A tryptophan on one of the target's helices is the landmark of this site, its broad ring flanked by leucines on one side and charged residues on the other. The target is a transcriptional regulator with an XRE-family HTH domain from Novispirillum itersonii, possibly only one domain of it, and the binder is an 89-residue helical minibinder.

Target sequence: MPPAPPRNRIRLLREAQGWTQRDLAARLGCTGMTVCRYEQDDDRLYPSLIRQLAEIFACPPAEVVGFDPAPHSEGGTESSADVDKALLEQALRTAHDWLNRQNRPVDIADWAALAATLYRSSPR

Starting binder: SLAIVRAARRLLRLIKAEEAAAGGKESEDDRASFNLMTRLAKNLIAHAEAGRREGYNANRAYLREALSQFIKQRPDADNKDYEEVLAIL

Folding the sequences together gives this model.
């Protein structure tokens, strides 16, 4: 059975650095096979991994997860120039408010992962 | 799958009822929890109806965590209905 195409950009980011899966695995402290699995399956990703990858690639965690606004911007005639900033801000604020109440420091990767989940799924 | 969607809809009704009873006076902890759980439950339902498994699983996992923490943050409240929902999700 072919797997569903992943949305994350781990492979793209890794290839942009000129790294093999083994090279990235060494930086993560895992195996090349484990990196291959992460690249192929969004459901294997978790907040601490996303944070680690964002640091390794020196990019925002949202880029690691493939934060992708709805393909049809909600009612927008300016979709190409205007990521839905209000919806994005709402997702970021909702995620941050909750994480800030969990009696631990807010981790950027956790924040980005939750916000991405909220943004990508939100109805208008 | 059907039971989980029904539980999410029940959760939305429970939250709306509690928000209405609070009249905007709920604690900041409760407000943050209500906002997140509402978004996650609506997302879960939408993904389930669209057959989008990745979004369904992600929102369900976060919803379970958010609801569990909500129950824990209010040990003196009547959480029976919320605990019933969590048991199904």
């Amino acid at each position: 059975m072919p797997p569903a195409p992943p949305r994350n950009r781990i492979r793209l980011l890794r290839e942009a650095q000129g790294w093999t899966q083994r090279d990235l695995a060494a930086r993560l402290g895992c195996t090349g096979m484990t990196v291959c699995r992460y690249e192929q399956d969004d459901d294997r990703l978790y907040p601490s991994l996303i944070r680690q990858l964002a640091e390794i690639f020196a990019c925002p965690p949202a880029e690691v997860v493939g934060f992708d606004p709805a393909p049809h911007s909600e009612g927008g005639t300016e979709s190409s120039a205007d990521v839905d900033k209000a919806l994005l801000e709402q997702a970021l604020r909702t995620a941050h408010d909750w994480l800030n109440r969990q009696n631990r420091p807010v981790d950027i990767a956790d924040w980005a992962a939750l916000a991405a989940t909220l943004y990508r799924s939100s109805p208008r | 799958s059907l039971a989980i969607v029904r539980a999410a809809r029940r959760l939305l009704r429970l939250i709306k009822a509690e928000e209405a009873a609070a009249g905007g006076k709920e604690s900041e902890d409760d407000r943050a929890s209500f906002n997140l759980m509402t978004r996650l439950a609506k997302n879960l339902i939408a993904h389930a109806e669209a057959g989008r498994r990745e979004g369904y699983n992600a929102n369900r996992a976060y919803l379970r965590e958010a609801l569990s923490q909500f129950i824990k943050q209010r040990p003196d409240a009547d959480n029976k209905d919320y605990e019933e929902v969590l048991a199904i999700l």

Nothing here is measured: the structures are computed, and every reported effect on binding comes from a computed interface score.

The binder meets the target with its second helix (E28 to H47) and third (N59 to Q69). The tryptophan, target W98, lies against binder L36, E65, A66 and Q69, with target R101 at one end of the site and S121 and S122 at the other. Substitutions always refer to the binder, and each variant is built on the running best, initially the starting design.

We begin with N35->I + R39->I on helix 2, where N35 grazes target T94 and R39 hydrogen-bonds to target S122. The variant scores far below the running best, and no reliable complex is predicted. A short, branched isoleucine may lack arginine's reach, though either substitution could be responsible.

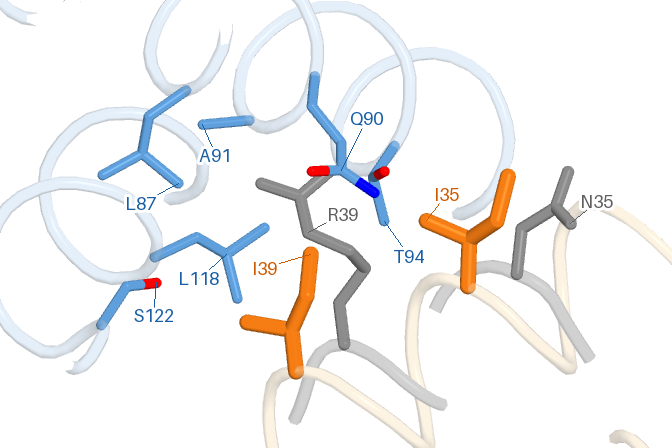
N35->I and R39->I near target T94, L118 and S122, with old side chains in gray, new ones in orange and target residues in blue. Each close-up shows one of several predicted models, with close polar atoms joined by dashes; the text counts only contacts that most of the models share.

In L36->R + E65->K, the leucine being replaced nestles among target T94, W98, L114 and L118, and the glutamate, on helix 3, rests on W98. This pair lands far below the running best, with no dependable binding pose. Burying a charge in that largely nonpolar patch is probably costly, and the charge reversal at 65 may add to it.

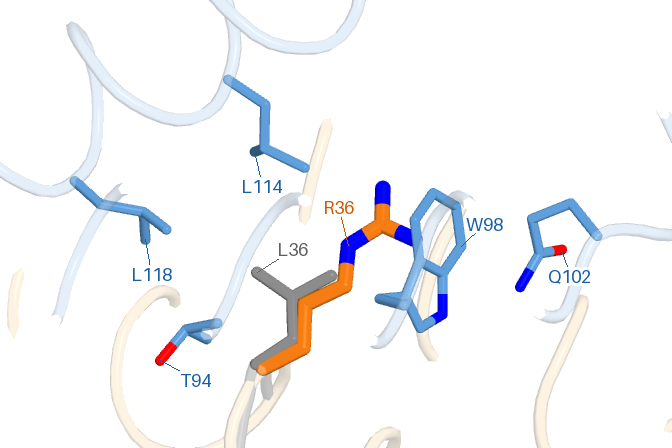
L36->R, laid onto the earlier design's pose, among target T94, W98, L114 and L118.

A32->I enlarges a helix 2 alanine that sits against target D97. It scores below the running best, and the binder's placement becomes uncertain. The helix may pass too close to the target here to fit a branched side chain.

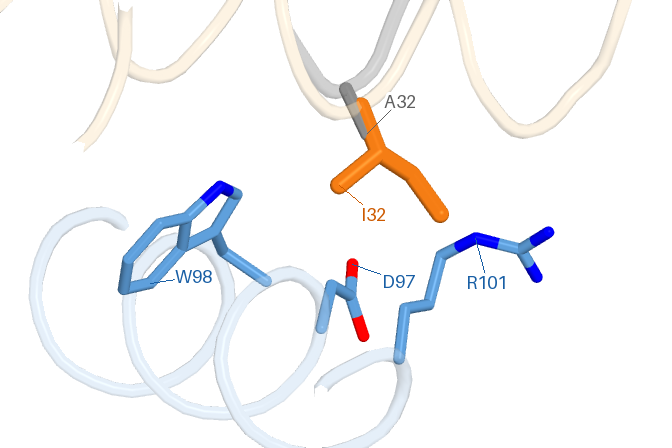
A32->I beside target D97, W98 and R101.

Next comes E28->Q + Q69->N. E28 forms a salt bridge with target R101, while Q69 lies on W98. The score falls below the running best, and the model settles on no clear pose. Neutral glutamine cannot keep the salt bridge, a plausible cost that cannot be separated from the shortening at 69.

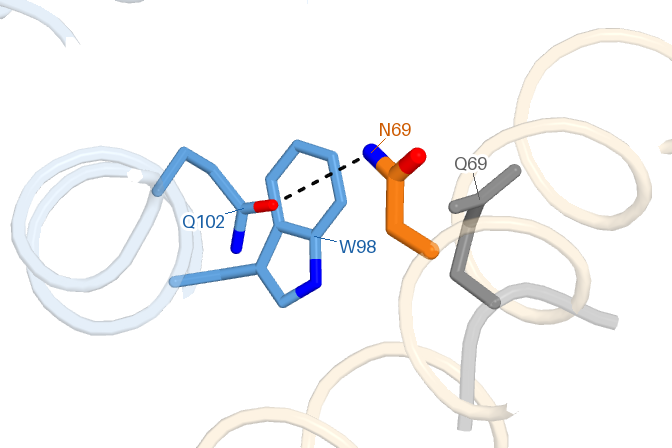
Q69->N near target W98 and Q102.

L36->M changes only the leucine that contacts target T94, W98, L114 and L118. The result is below the running best, again without a trustworthy pose. Methionine is also hydrophobic, so this patch seems to care about shape, perhaps preferring leucine's compact fork to a flexible chain.

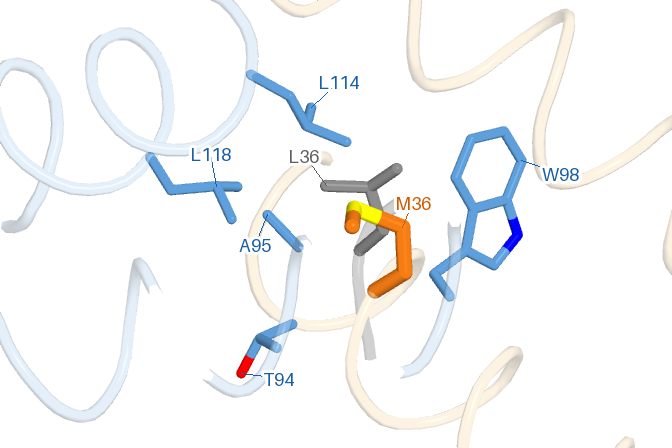
L36->M among target T94, A95, W98, L114 and L118.

Toward the far end of helix 2, H47->N replaces a histidine that touches and hydrogen-bonds to target S121. This variant scores above the starting design and becomes the running best. N47 bonds to the backbone of S121, binder N43 gains a bond to the backbone of target L118, and binder A46 meets target P123. The smaller amide probably lets the helix settle closer where the target's helix ends and exposes its backbone.

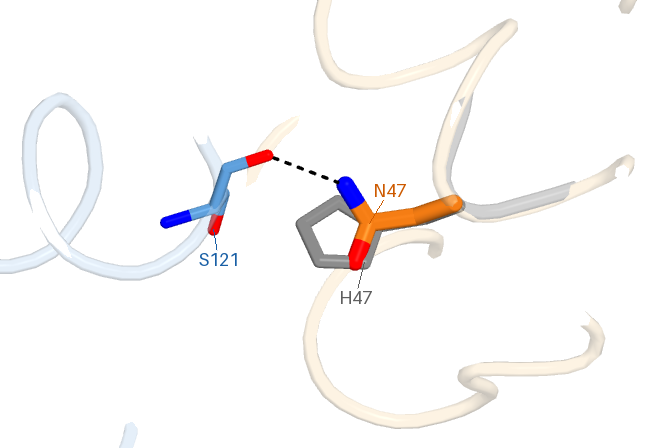
H47->N beside target S121, with the old binder laid onto the new pose.

N57->R alters a helix 3 residue with no consistent target contact. It scores about level with the running best and is not kept. The arginine finds no steady partner either, which likely explains the indifference.

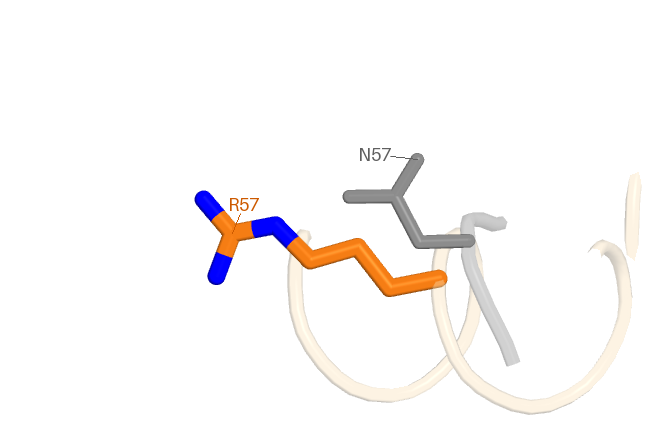
N57->R, with no target residue close enough to be drawn.

With R39->E + N59->H, the arginine, now lying against target L118, is exchanged along with an asparagine that hydrogen-bonds to target S121. The variant comes in far below the running best and yields no credible complex. A carboxylate may be poorly suited to the leucine's neighborhood, and histidine may not reproduce the bond to S121.

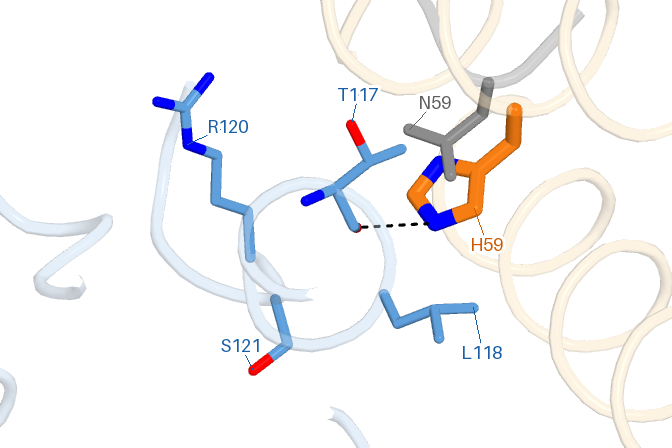
N59->H near target T117, L118, R120 and S121.

R39->M + Y56->F replaces the same arginine on target L118, plus a helix 3 tyrosine with no lasting target contact. The pair scores above the running best, and both substitutions are carried forward. M39 spreads over target Q90, T94 and L118, and binder N43 gains a hydrogen bond to target S122, while F56 still has no steady contact. A long, uncharged side chain at 39 is the likelier cause, although it is not tested alone.

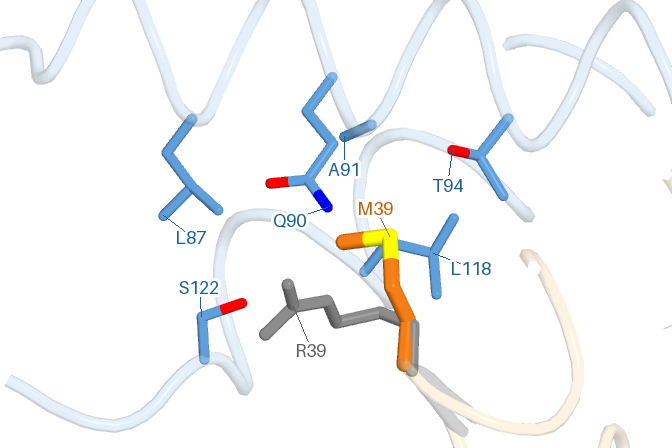
R39->M among target L87, Q90, A91, T94, L118 and S122.

In E28->I + L36->K, the glutamate starts out against target R101 and the leucine within its patch of T94, W98, L114 and L118. The score drops far below the running best, and no pose is convincing. Like arginine before it, lysine would bring charge into a greasy spot, though losing the acid near R101 may matter too.

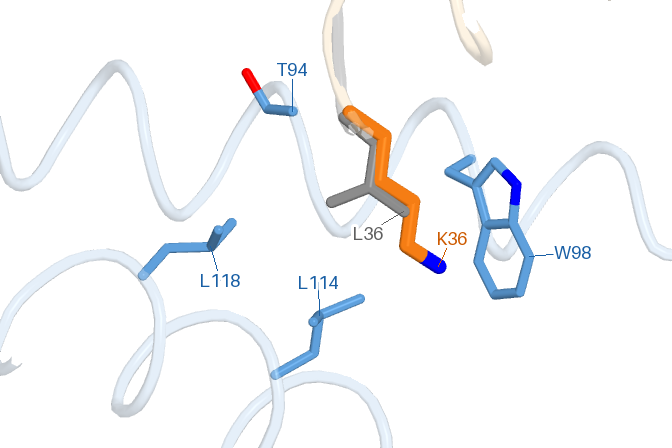
L36->K, laid onto the earlier design's pose, among target T94, W98, L114 and L118.

L40->V trims a helix 2 leucine that leans on target L118. On its own, it puts the variant far below the running best and leaves the docking unresolved. Valine is shorter and less comfortable in a helix, so it may both miss L118 and unsettle the binder.

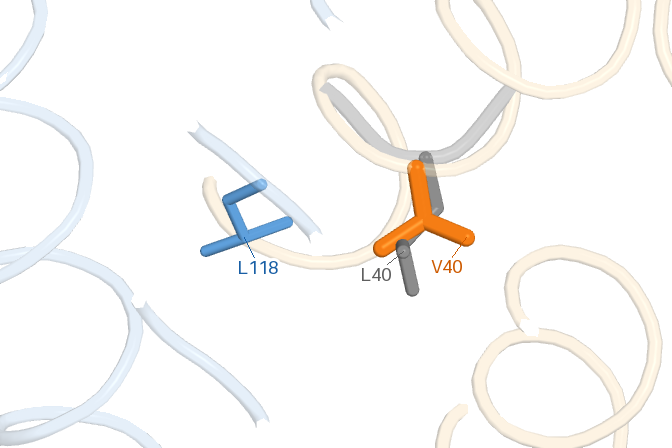
L40->V beside target L118.

M39->W + Q69->S exchanges the methionine on target Q90, T94 and L118 and the glutamine on W98. Scoring above the running best, this variant takes its place. W39 keeps methionine's contacts, extends to target L87 and A91, and hydrogen-bonds to S122, while S69 trades the W98 contact for a hydrogen bond to target Q102. An indole offers both a broad nonpolar face and a hydrogen-bond donor, which appears to suit this surface, but the serine may share the credit.

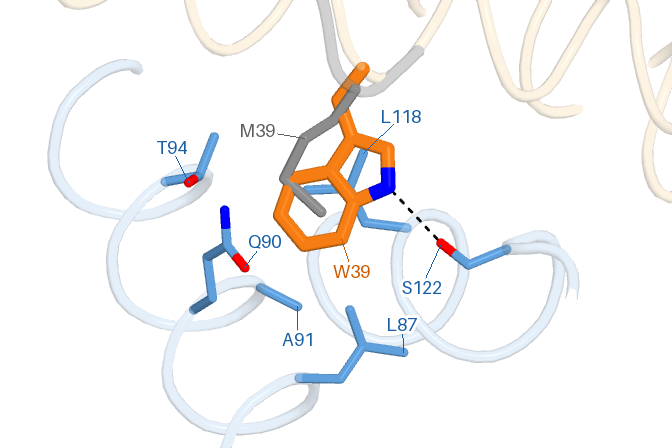
M39->W among target L87, Q90, A91, T94, L118 and S122.

E28->F + S33->N involves the glutamate salt-bridged to target R101 and a helix 2 serine that just brushes W98. It scores below the running best. F28 lies against target D97 and R101, and N33 hydrogen-bonds to W98. These new contacts may not repay the lost charge pairing.

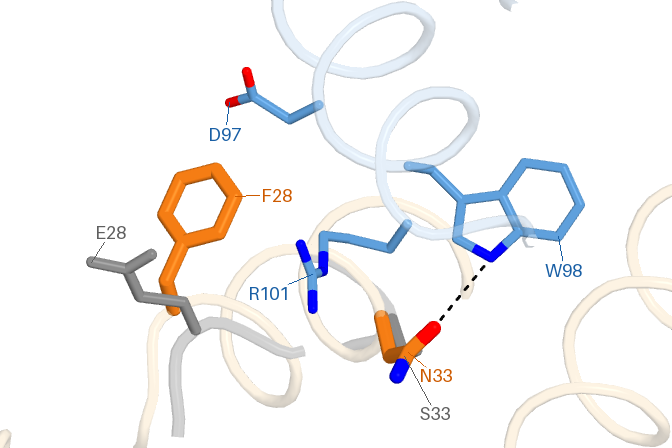
E28->F and S33->N near target D97, W98 and R101.

D29->W + A58->S changes the other acid paired with target R101, along with a helix 3 alanine at the fringe of target T117. The variant ends up far below the running best, with no reliable arrangement of the chains. Swapping a small salt-bridging residue for a bulky ring seems the more disruptive substitution, though the serine is not cleared.

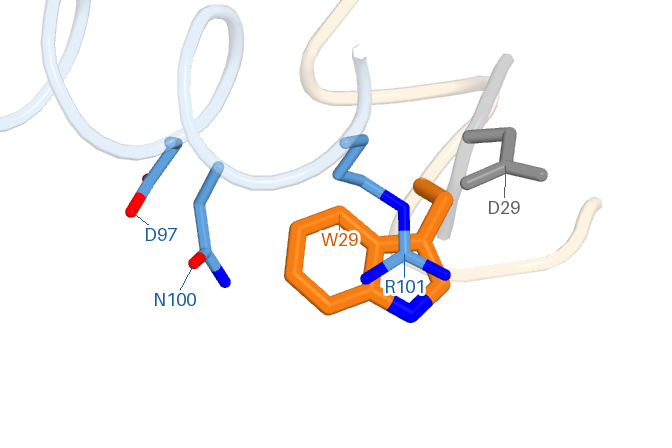
D29->W, laid onto the earlier design's pose, near target D97, N100 and R101.

A46->Y + A66->H puts rings in place of alanines that touch target P123 and W98, respectively. This scores far below the running best. Each ring keeps its alanine's partner, but binder E65 loses W98 and S69 loses its bond to target Q102. Since both losses flank position 66, the histidine may be wedging helix 3 away.

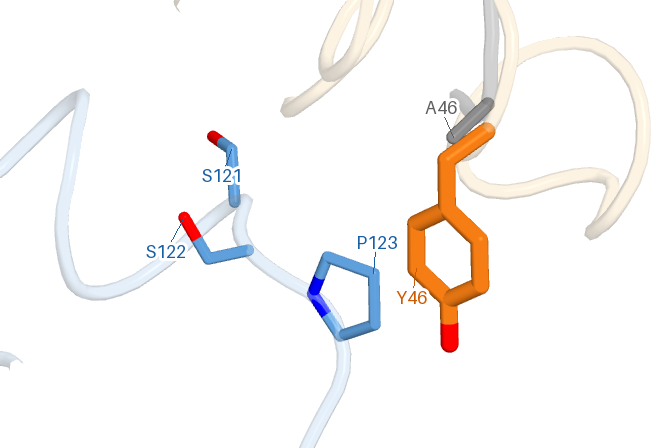
A46->Y near target S121, S122 and P123.

In D29->W + Y62->M, the aspartate bridges to target R101 and the helix 3 tyrosine covers target L114 and T117. The outcome is far below the running best, with the binding mode undetermined. D29->W now appears in two low-scoring pairs, which casts suspicion on it, but losing the tyrosine ring could also hurt.

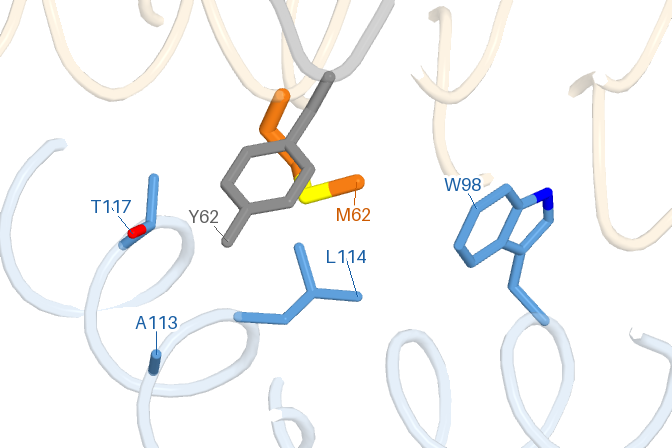
Y62->M near target W98, A113, L114 and T117.

W39->L + A46->I replaces the tryptophan that spans target L87, Q90, A91, T94 and L118 and bonds to S122, plus the alanine on P123. The pair scores far below the running best. L39 gives up L87, A91 and the hydrogen bond, I46 still touches P123, and binder D29 no longer rests against target R101. Reduced coverage at 39 is a likely cause, possibly with crowding at 46.

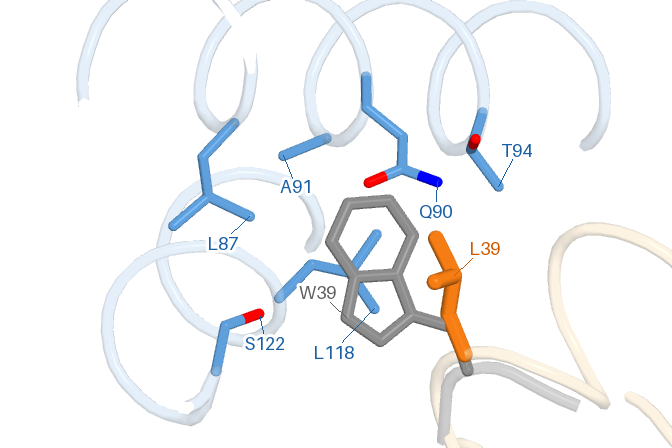
W39->L among target L87, Q90, A91, T94, L118 and S122.

S33->Y + W39->I changes the serine at the edge of target W98 and the same wide-reaching tryptophan. Its score is far below the running best. Y33 makes contact with W98, but I39 retains only Q90, T94 and L118, and binder N43 also loses its bond to target S122. As with leucine, hydrophobicity without reach seems insufficient at 39, although the tyrosine's role is unknown.

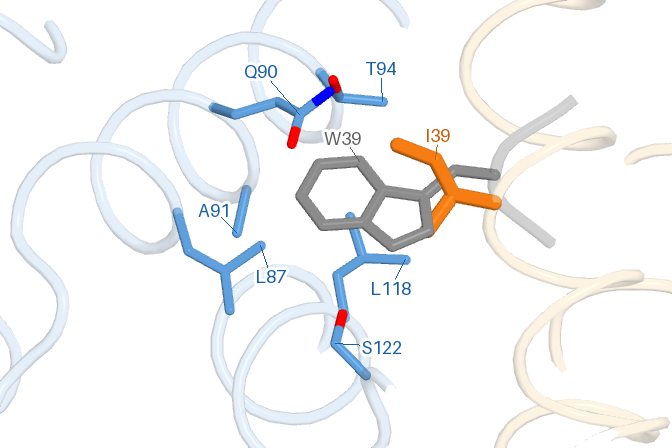
W39->I among target L87, Q90, A91, T94, L118 and S122.

Y62->I + Q73->F alters the tyrosine on target L114 and T117 and a helix 3 glutamine that skims R101 and Q102. The variant falls far below the running best. I62 keeps the same partners and F73 rests on Q102, while binder N43 shifts onto target S122, losing its contact with S121 and its bond to the L118 backbone. The local contacts do not explain the drop, though the change at N43 suggests the binder sits differently.

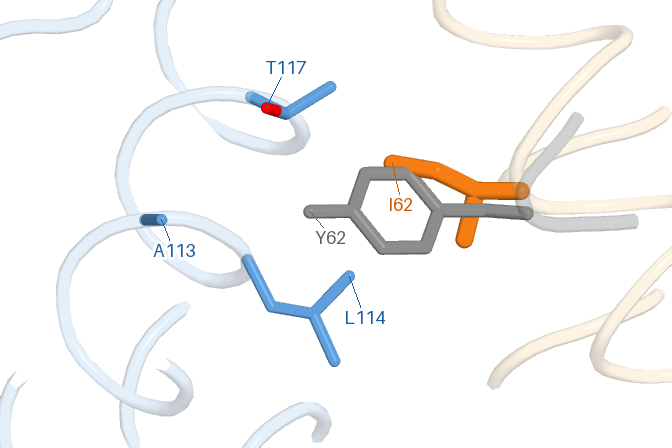
Y62->I near target A113, L114 and T117.

The best design overall is the one produced by M39->W + Q69->S. Relative to the start it carries R39->W + H47->N + Y56->F + Q69->S, scores far above it, and has a confidently predicted interface.

Final binder: SLAIVRAARRLLRLIKAEEAAAGGKESEDDRASFNLMTWLAKNLIANAEAGRREGFNANRAYLREALSSFIKQRPDADNKDYEEVLAIL

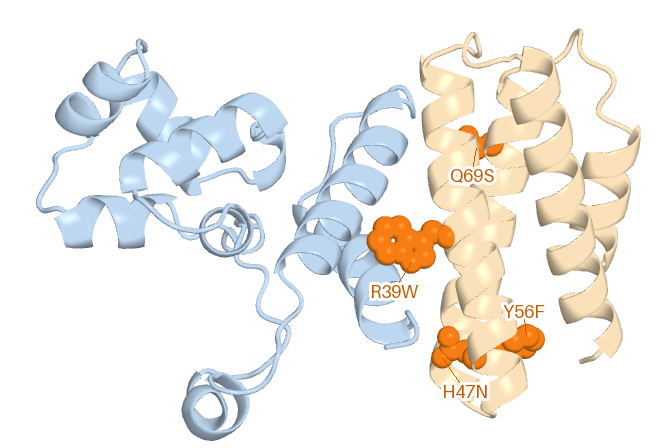
The whole final complex, with the target in pale blue, the binder in pale orange and side chains that differ from the start as orange spheres.

The predictions favor a closely fitted hydrophobic center. Binder L36 sits among target T94, W98, L114 and L118, with L40 also on L118, and even conservative replacements score lower at both. Position 39 does best with tryptophan, which reaches L87 and A91 while bonding to S122. Tyrosine at 62 covers L114 and T117, though its replacements are only tested in pairs.

Around that center, the predictions favor matched polar groups: asparagines at 43, 47 and 59 bonding to the target's L118 to S122 stretch, acids at 28 and 29 facing R101, E65 lying on W98 and pairing with R104, and S69 reaching Q102. Of these, only N47 is shown to help on its own. The changes to avoid appear to be positive charge at 36, shorter side chains at 39 or 40, loss of the acids facing R101, and extra bulk at A32 and, less certainly, at A46 and A66.